Fitting an antibody to an acyl carrier protein

The surface this antibody covers is a stretch of helices and connecting loops on a putative acyl carrier protein from Actinomycetes. Aspartates and glutamates dot it, with valines, leucines and alanines in between.

The target sequence: MSSEFSIDDLKRILAEGAGGENELTGDIEDVAFEDLGYDSLALLETGSRIGREYGVEFEDTAFVDVDTPRDLVDVVNAHLPAHAARG

The starting antibody Fv: VH: QVQLVQSGAEVKKPGSSVKVSCKASGYTPKSNRISWVRQAPGQGLEYLGIIYPNSGKANYNEKFKGRVTITADKSTSTAYMELSSLRSEDTAVYYCARRVYSVEPGGSYEMVWGQGTMVTVSS VL: DVVMTQSPLSLPVTLGQPASISCRSSQSVEYRRLLHSLYWFQQRPGQSPRRLIYEVSIRDSGVPDRFSGSGSGTDFTLKISRVEAEDVGVYYCMQKQRGIWTFGQGTKLEIK

In silico complex, binder last:
Amino acid sequence: MSSEFSIDDLKRILAEGAGGENELTGDIEDVAFEDLGYDSLALLETGSRIGREYGVEFEDTAFVDVDTPRDLVDVVNAHLPAHAARG
Amino acid sequence: QVQLVQSGAEVKKPGSSVKVSCKASGYTPKSNRISWVRQAPGQGLEYLGIIYPNSGKANYNEKFKGRVTITADKSTSTAYMELSSLRSEDTAVYYCARRVYSVEPGGSYEMVWGQGTMVTVSS
Amino acid sequence: DVVMTQSPLSLPVTLGQPASISCRSSQSVEYRRLLHSLYWFQQRPGQSPRRLIYEVSIRDSGVPDRFSGSGSGTDFTLKISRVEAEDVGVYYCMQKQRGIWTFGQGTKLEIK
Repeated sequence: MSSEFSIDDLKRILAEGAGGENELTGDIEDVAFEDLGYDSLALLETGSRIGREYGVEFEDTAFVDVDTPRDLVDVVNAHLPAHAARG
Repeated sequence: QVQLVQSGAEVKKPGSSVKVSCKASGYTPKSNRISWVRQAPGQGLEYLGIIYPNSGKANYNEKFKGRVTITADKSTSTAYMELSSLRSEDTAVYYCARRVYSVEPGGSYEMVWGQGTMVTVSS
Repeated sequence: DVVMTQSPLSLPVTLGQPASISCRSSQSVEYRRLLHSLYWFQQRPGQSPRRLIYEVSIRDSGVPDRFSGSGSGTDFTLKISRVEAEDVGVYYCMQKQRGIWTFGQGTKLEIK
């Protein structure tokens, strides 16, 4: 059972949610969410879905200072048990 | 903990170029982008741009587009800012910075800054 | 072009008293419920800048709770509830829009 959240995991969740028609193939990790077609409400929904799927309780503010998919992946991994134990 | 260490002070002539380095050490999460800011003596802060080392993508303040080039070397965890066609107005301390998310205390963000690099352009 | 205007530019304050710094953006900080891209920075004499506040009101890690931010639309405020000697320095607001940071001109806080 994986204890790491990946960019592919994020791509899957984004595709299932508010931006289901957006093309997420390729190297999107450092592309701003604005340029991928995702607004703050879509990111809030995405965080909620991740929290439910991975059993994680995020602070209300956990995703407010993310700009790119890589930022979001890092925040999620900081909350996972294996990564939370590392710090 | 993350630390950012910048290259030493430089004295340059007008019309030349300068390249300032910023090396990250310590823990470096996957989101390792580096922002660049400068400050002329007695003046406020001014944004130059950002590099995303993993993709090599950079974005620039339009004011400096065409004169500034920001790059990164992932193998050495080092970002670089090069400013060309130097003028006396480019005399400033140049800073690099990165954002870090910490689960403790309370799941919050902070920024880590380099110590600054003084670049003097003598007229 | 976004312009960030701070007031006052010079702020002498008695130790232990509150301080308040205003920041106005020439354009709405754009809103969406979660995206007020408004930040506050501190720079102590001879030091690198330090971010204090992101998203209008959220303190960076390690920032004392005597610092607070508020505001919406185009008008924002940084408050220090009780100024300490270590708070001397220059304070900047900043708006981030499409990855570009625009700083205010700064407010120099001094103990009088």

All structures and outcomes here are computed, so the verdicts reflect predictions rather than measured affinities. Antibody residues carry H: or L: for the heavy or light chain, target residues have no prefix, and numbering is sequential along each chain. Each variant is built on, and compared with, the best design so far.

The first variant makes two swaps in CDR-L1, L:Y31D and L:S37R, and predicted binding is stronger. Position L:31 has no steady contact before or after, while the new arginine just reaches V64, V66 and D67. A positive charge near D67 may help, though such faint contacts explain little. Both swaps are kept.

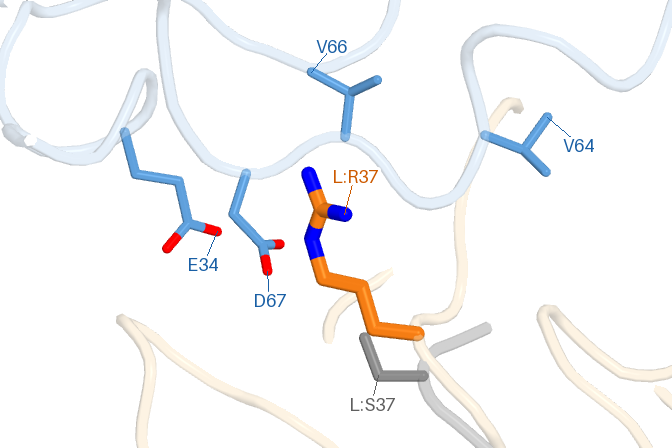
L:S37R near E34, V64, V66 and D67, with the old side chain in gray, the new one in orange and target residues in blue. Here and below, any dashes link polar atoms that lie close in one sampled model; the text follows the consensus of the predictions, so the two can differ.

Combining H:Y52W, H:S55D, L:D31N and L:E55Q gives a poorer predicted binder. In CDR-H2, the tyrosine rests against D30 and T68 and the serine hydrogen bonds to D30. After the swaps the pose shifts: the tryptophan lies against R70, D71 and D74, and the aspartate pairs with R70 but sits near the negative E29. The new contacts apparently do not repay the move.

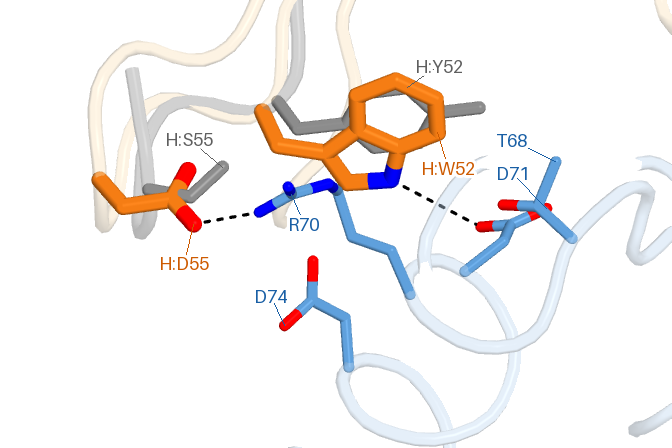
H:Y52W and H:S55D with T68, R70, D71 and D74, the old binder overlaid on the new pose.

With H:G106S, H:Y109F, L:R32G and L:L35M, predicted binding is about the same. Without its hydroxyl, H:109 in CDR-H3 loses a hydrogen bond to the A62 backbone and settles against D65, D71 and V75. The glycine gives up a salt bridge to D39, while the methionine keeps leucine's partners, S40 and V64. Gains and losses may cancel, and the swaps are dropped.

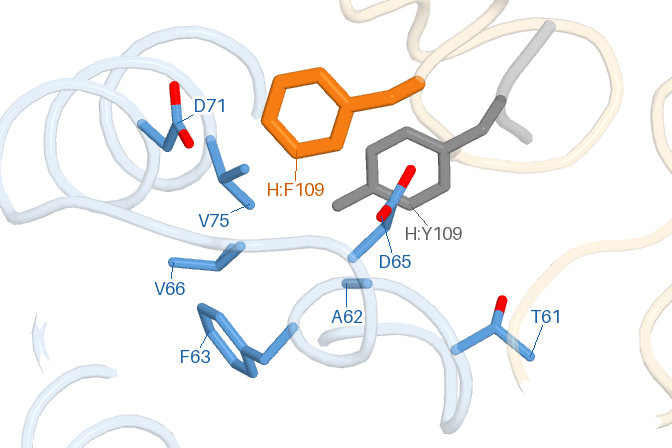
H:Y109F among A62, D65, D71 and V75.

The pair L:L34I and L:G99L is computed to be favorable. The isoleucine in CDR-L1 meets L41 and L44 just as leucine does. In CDR-L3, a glycine that only grazes E34 becomes a leucine lying against A32, D67 and T68. That added packing is the likelier cause, though neither swap is tested alone. Both carry forward.

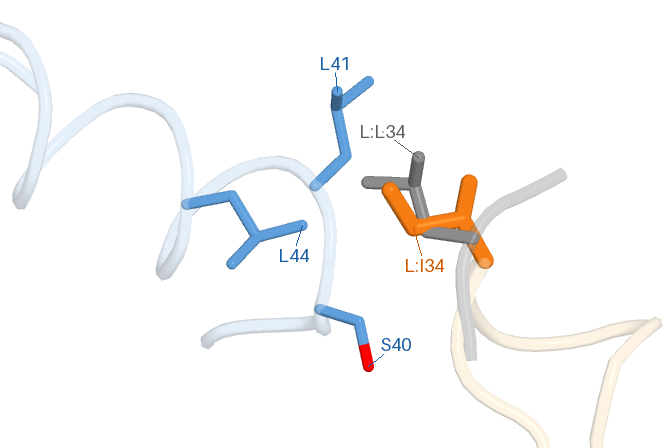
L:L34I beside S40, L41 and L44.

A variant with H:S31Y, H:N32E, H:K57D and H:Y109H is less likely to bind, by the model. The histidine loses tyrosine's hold on A62 and D65. In CDR-H2, the lysine against D30 becomes a like-charged aspartate, and in CDR-H1 the glutamate brushes D74. Repulsion and lost packing plausibly outweigh a new hydrogen bond from H:Y31 to E4.

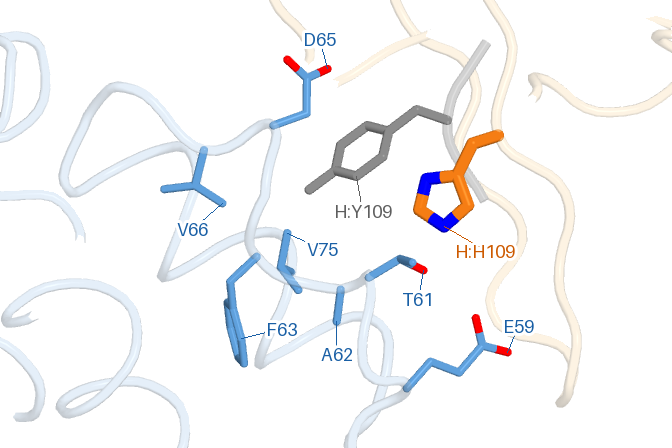
H:Y109H with T61, A62, D65 and V75.

Predicted binding is much weaker with H:R99K, H:Y101R, L:R32Q and L:K96R. In CDR-H3, lysine keeps arginine's hydrogen bond to the D65 backbone but loses the salt bridges to D65 and D71, perhaps because its single amine cannot span acids as a broad guanidinium can. H:R101 only skims V75, A78 and H79, where tyrosine packs. L:R96 preserves its predecessor's salt bridges, so suspicion falls on the heavy chain.

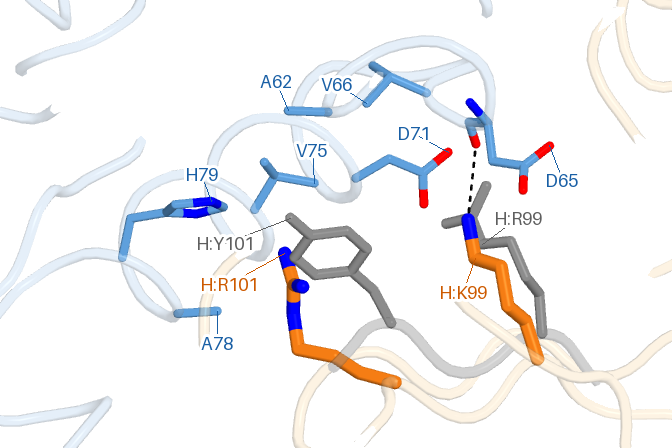
H:Y101R and H:R99K facing D65, D71, V75, A78 and H79.

Together, H:Y101Q, L:I58H, L:R98K and L:L99Y make a far poorer predicted binder. Glutamine gives up tyrosine's packing on V75, A78 and H79. In CDR-L3, L:K98 still pairs with D35, but L:Y99 trades contact with D67 and T68 for a hydrogen bond to the A32 backbone. Thinner packing in both loops probably contributes.

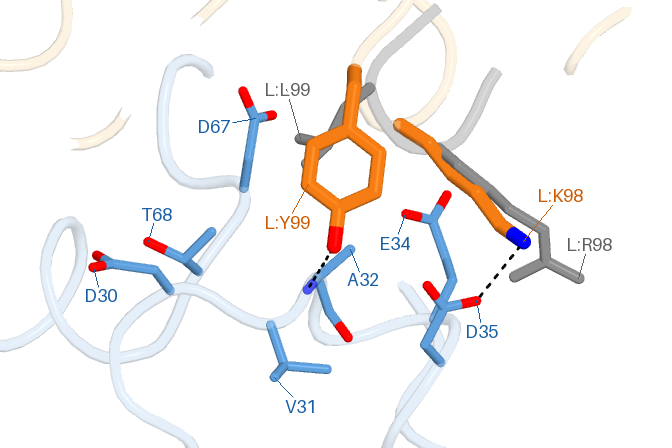
L:R98K and L:L99Y near A32, E34, D35, D67 and T68.

Next come H:Y52F, H:Y101I, H:S108Y and L:R32N, and the result is a better predicted binder. Phenylalanine stays against D30 and T68 without tyrosine's hydrogen bonds to T68 and D71, suggesting that the ring matters more than the hydroxyl. Isoleucine offers V75 a nonpolar partner and also meets D71, while nearby H:R99 gains a salt bridge to D67. The other two new residues make no steady contact. The credit cannot be divided, and all four join the best design so far.

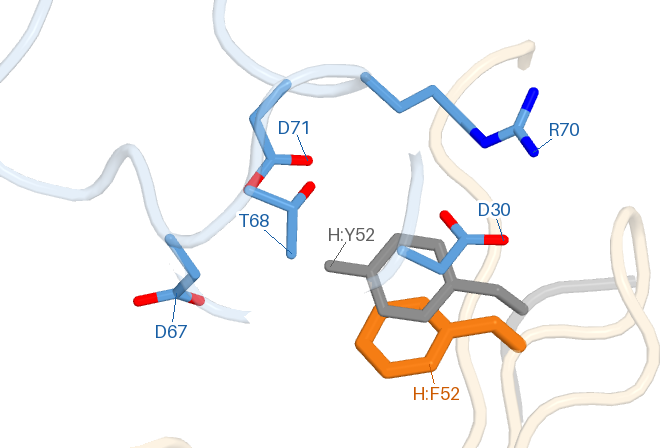
H:Y52F beside D30, T68 and D71.

Swapping in H:R33H and H:S55W is computed to be strongly unfavorable. The CDR-H1 arginine forms salt bridges with D67 and D71, whereas histidine, shorter and mostly neutral, only hydrogen bonds to D71. The tryptophan spreads over D27, E29, D30 and R70, but L:I34 comes away from L41 and L44. Extra surface seems a poor substitute for what is lost.

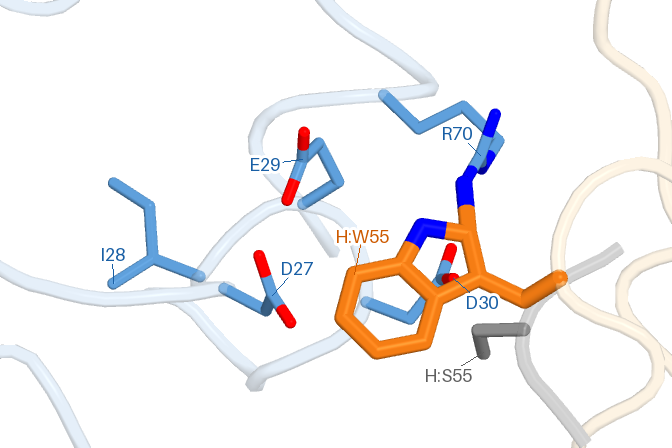
H:S55W with D27, E29, D30 and R70.

With H:N54D, L:D31T, L:L35Q and L:R37W, predicted binding is weaker. In the best design so far, L:R37 pairs with D67 and hydrogen bonds to the backbone of V64 and V66; of these, tryptophan keeps only the V64 bond. L:Q35 adds hydrogen bonds but loses leucine's contact with L44. These CDR-L1 losses may outweigh the new salt bridge from H:D54 to R70.

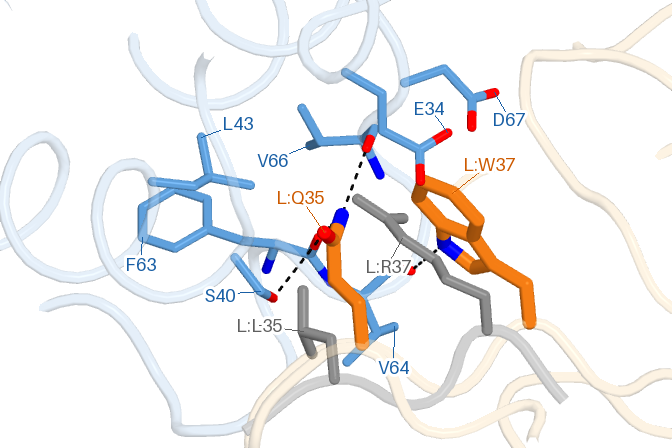
L:L35Q and L:R37W among E34, S40, F63, V64, V66 and D67.

The model rates H:R33Y with H:N54F as much less likely to bind. Phenylalanine leans on R70 as asparagine does, but tyrosine replaces the salt bridges to D67 and D71 with a hydrogen bond to D67. As with histidine, a polar group at H:33 appears unable to stand in for a positive charge.

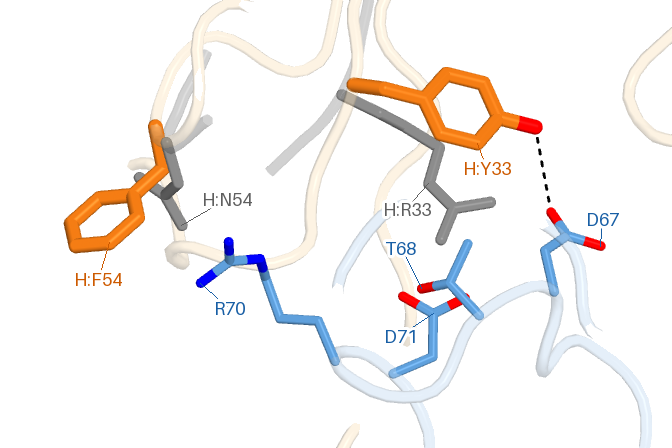
H:R33Y and H:N54F near D67, T68, R70 and D71.

H:K30A and L:Q97H leave predicted binding essentially unchanged. In CDR-H1, alanine sheds most of lysine's contact with D74 but also removes a positive charge near R86, which may be an even trade. Either residue at L:97 only grazes E34. Neither swap is adopted.

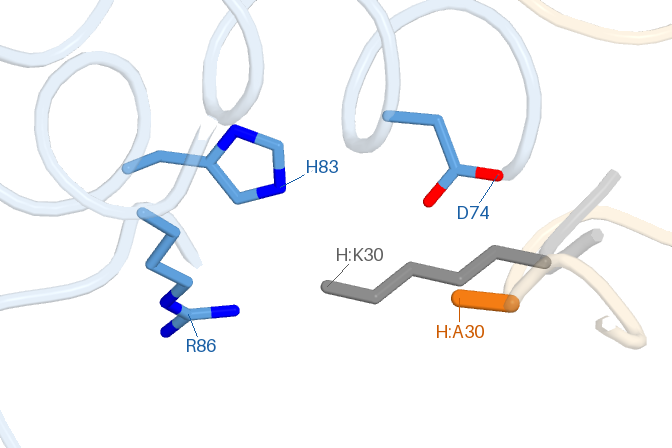
H:K30A with D74, H83 and R86.

The variant carrying L:R33L and L:K96H is a much poorer predicted binder. L:R33 has no steady contact to lose, but L:K96 in CDR-L3 forms salt bridges with D65 and D67, and histidine manages only a hydrogen bond to D67. Lost charge pairing is the likely cause, and parts of CDR-L1 loosen too.

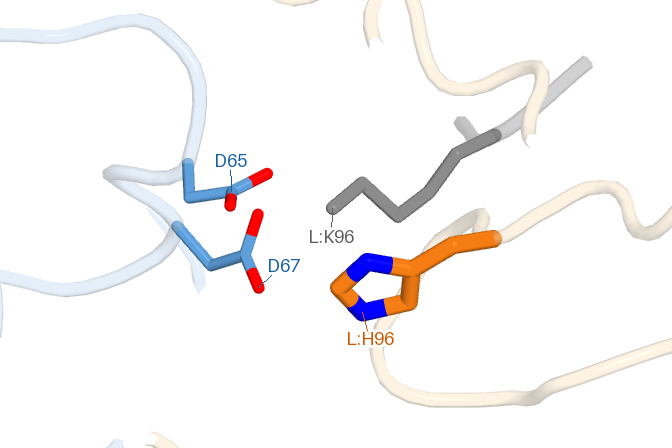
L:K96H facing D65 and D67.

Predicted binding weakens with H:Y109R and L:Y39E. The arginine bonds to the V64 backbone in place of tyrosine's contacts with A62 and D65. In CDR-L1, a tyrosine that hydrogen bonds to D65 becomes a glutamate that probably repels it. Adding a positive charge nearby evidently does not compensate.

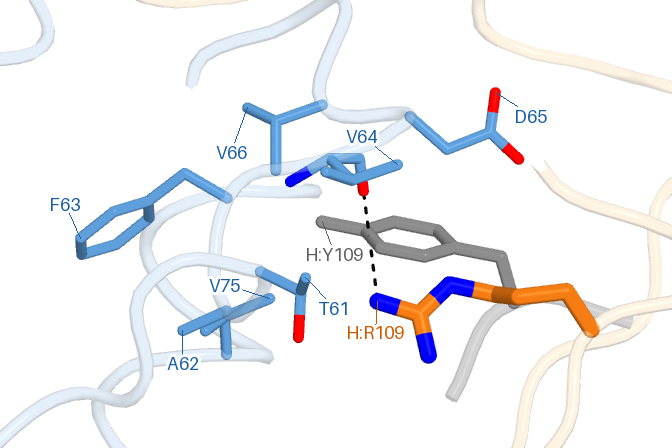
H:Y109R near A62, V64 and D65.

The set H:S31K, H:S55N, H:R99Y and L:R98H is computed to be highly unfavorable. H:R99 pairs with D65, D67 and D71, while tyrosine hardly reaches D65. The histidine reduces a salt bridge with D35 to a hydrogen bond, and the asparagine loses serine's bond to D30. A new salt bridge from H:K31 to D71 seems too little in return.

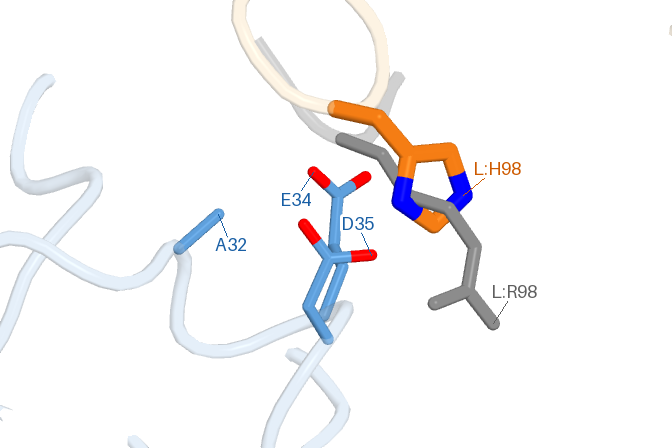
L:R98H beside A32, E34 and D35.

After H:F52M and L:L99T, predicted binding is far weaker. Flexible methionine keeps contact with D30 but not T68, and the smaller threonine loses leucine's fit against A32 and D67. Neither swap alters a charge, which suggests that nonpolar shape matters even on this acidic surface.

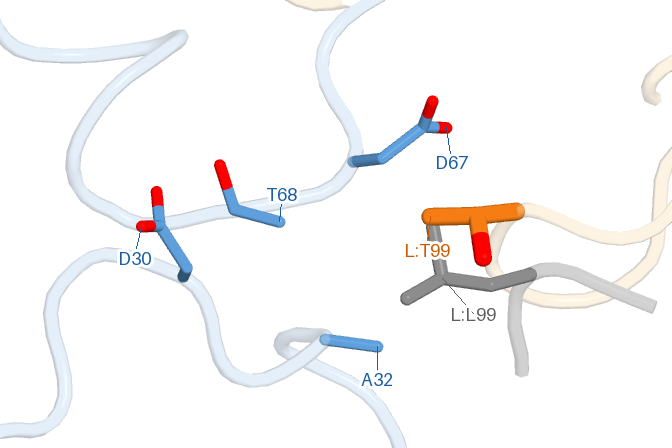
L:L99T with D30, A32, D67 and T68.

H:R99F, H:V103A, L:R37P and L:Y39M yield a design far less likely to bind, by the model. Phenylalanine touches D65 but cannot form arginine's salt bridges, proline loses the links to V64, V66 and D67, and methionine drops the hydrogen bond to D65. Stripping so many partners from one target loop probably explains the fall.

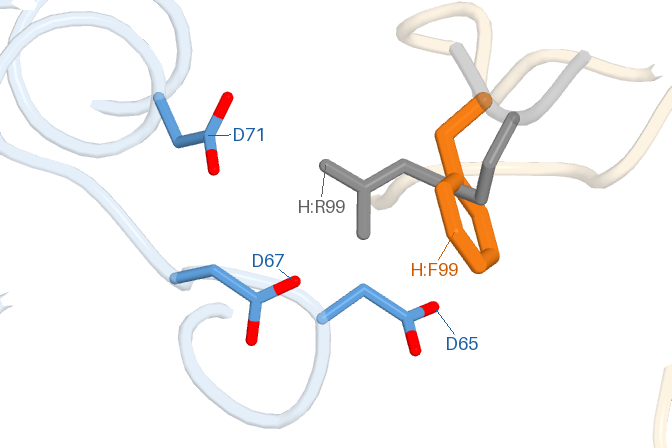
H:R99F facing D65, D67 and D71.

With H:K30T, H:N54D, H:G106S and L:V29L, predicted binding holds level. Threonine removes the charge near R86 and most of the contact with D74. H:D54 gains a salt bridge to R70 and H:S106 a backbone hydrogen bond to H79, while L:R98 loses a bond to the E34 backbone. The contacts do not clearly explain why the gains bring no net benefit. The swaps are left out.

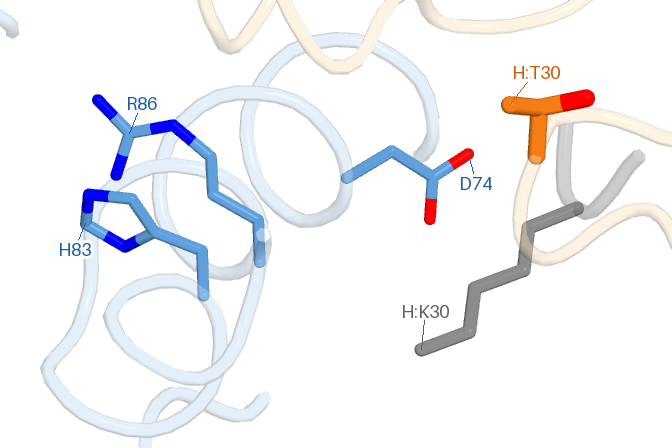
H:K30T near D74, H83 and R86.

The overall best design carries L:Y31D, L:S37R, L:L34I, L:G99L, H:Y52F, H:Y101I, H:S108Y and L:R32N. Its predicted binding is far stronger than that of the starting antibody, and its interface is modelled with confidence.

Its sequence: VH: QVQLVQSGAEVKKPGSSVKVSCKASGYTPKSNRISWVRQAPGQGLEYLGIIFPNSGKANYNEKFKGRVTITADKSTSTAYMELSSLRSEDTAVYYCARRVISVEPGGYYEMVWGQGTMVTVSS VL: DVVMTQSPLSLPVTLGQPASISCRSSQSVEDNRILHRLYWFQQRPGQSPRRLIYEVSIRDSGVPDRFSGSGSGTDFTLKISRVEAEDVGVYYCMQKQRLIWTFGQGTKLEIK

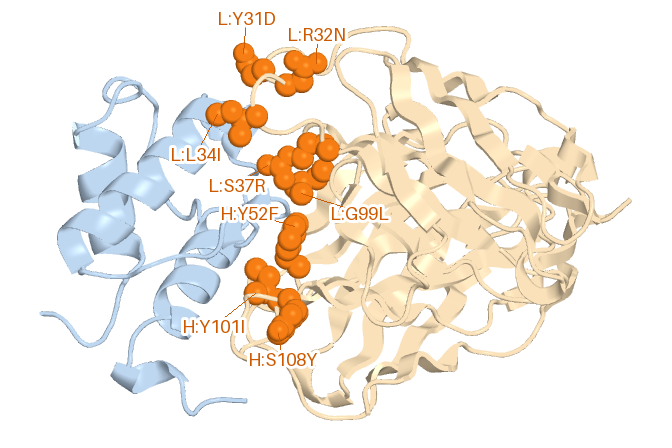
The final complex, with the target in pale blue, the binder in pale orange and side chains that differ from the start as orange spheres.

Above all, the predictions favor positive side chains aimed at D65, D67 and D71: arginines at H:33, H:99 and L:37, and lysine at L:96. Every variant that replaces H:R33, H:R99 or L:K96 is a far poorer predicted binder, though always with other swaps alongside. L:Y39 supports this center with a hydrogen bond to D65, and L:R98 extends the charge pairing to D35.

Around those charges, the model prefers well-fitted nonpolar groups: phenylalanine at H:52 against D30 and T68, leucine at L:99 against A32, isoleucine at H:101 against V75, tyrosine or phenylalanine at H:109, and hydrophobic residues at L:34 and L:35 over L41, L44 and V64. Positions H:30, H:106 and L:32 look tolerant. The predictions argue against placing acids beside D30 or D65, putting polar residues at the packing positions, and trading the central salt bridges for aromatic bulk.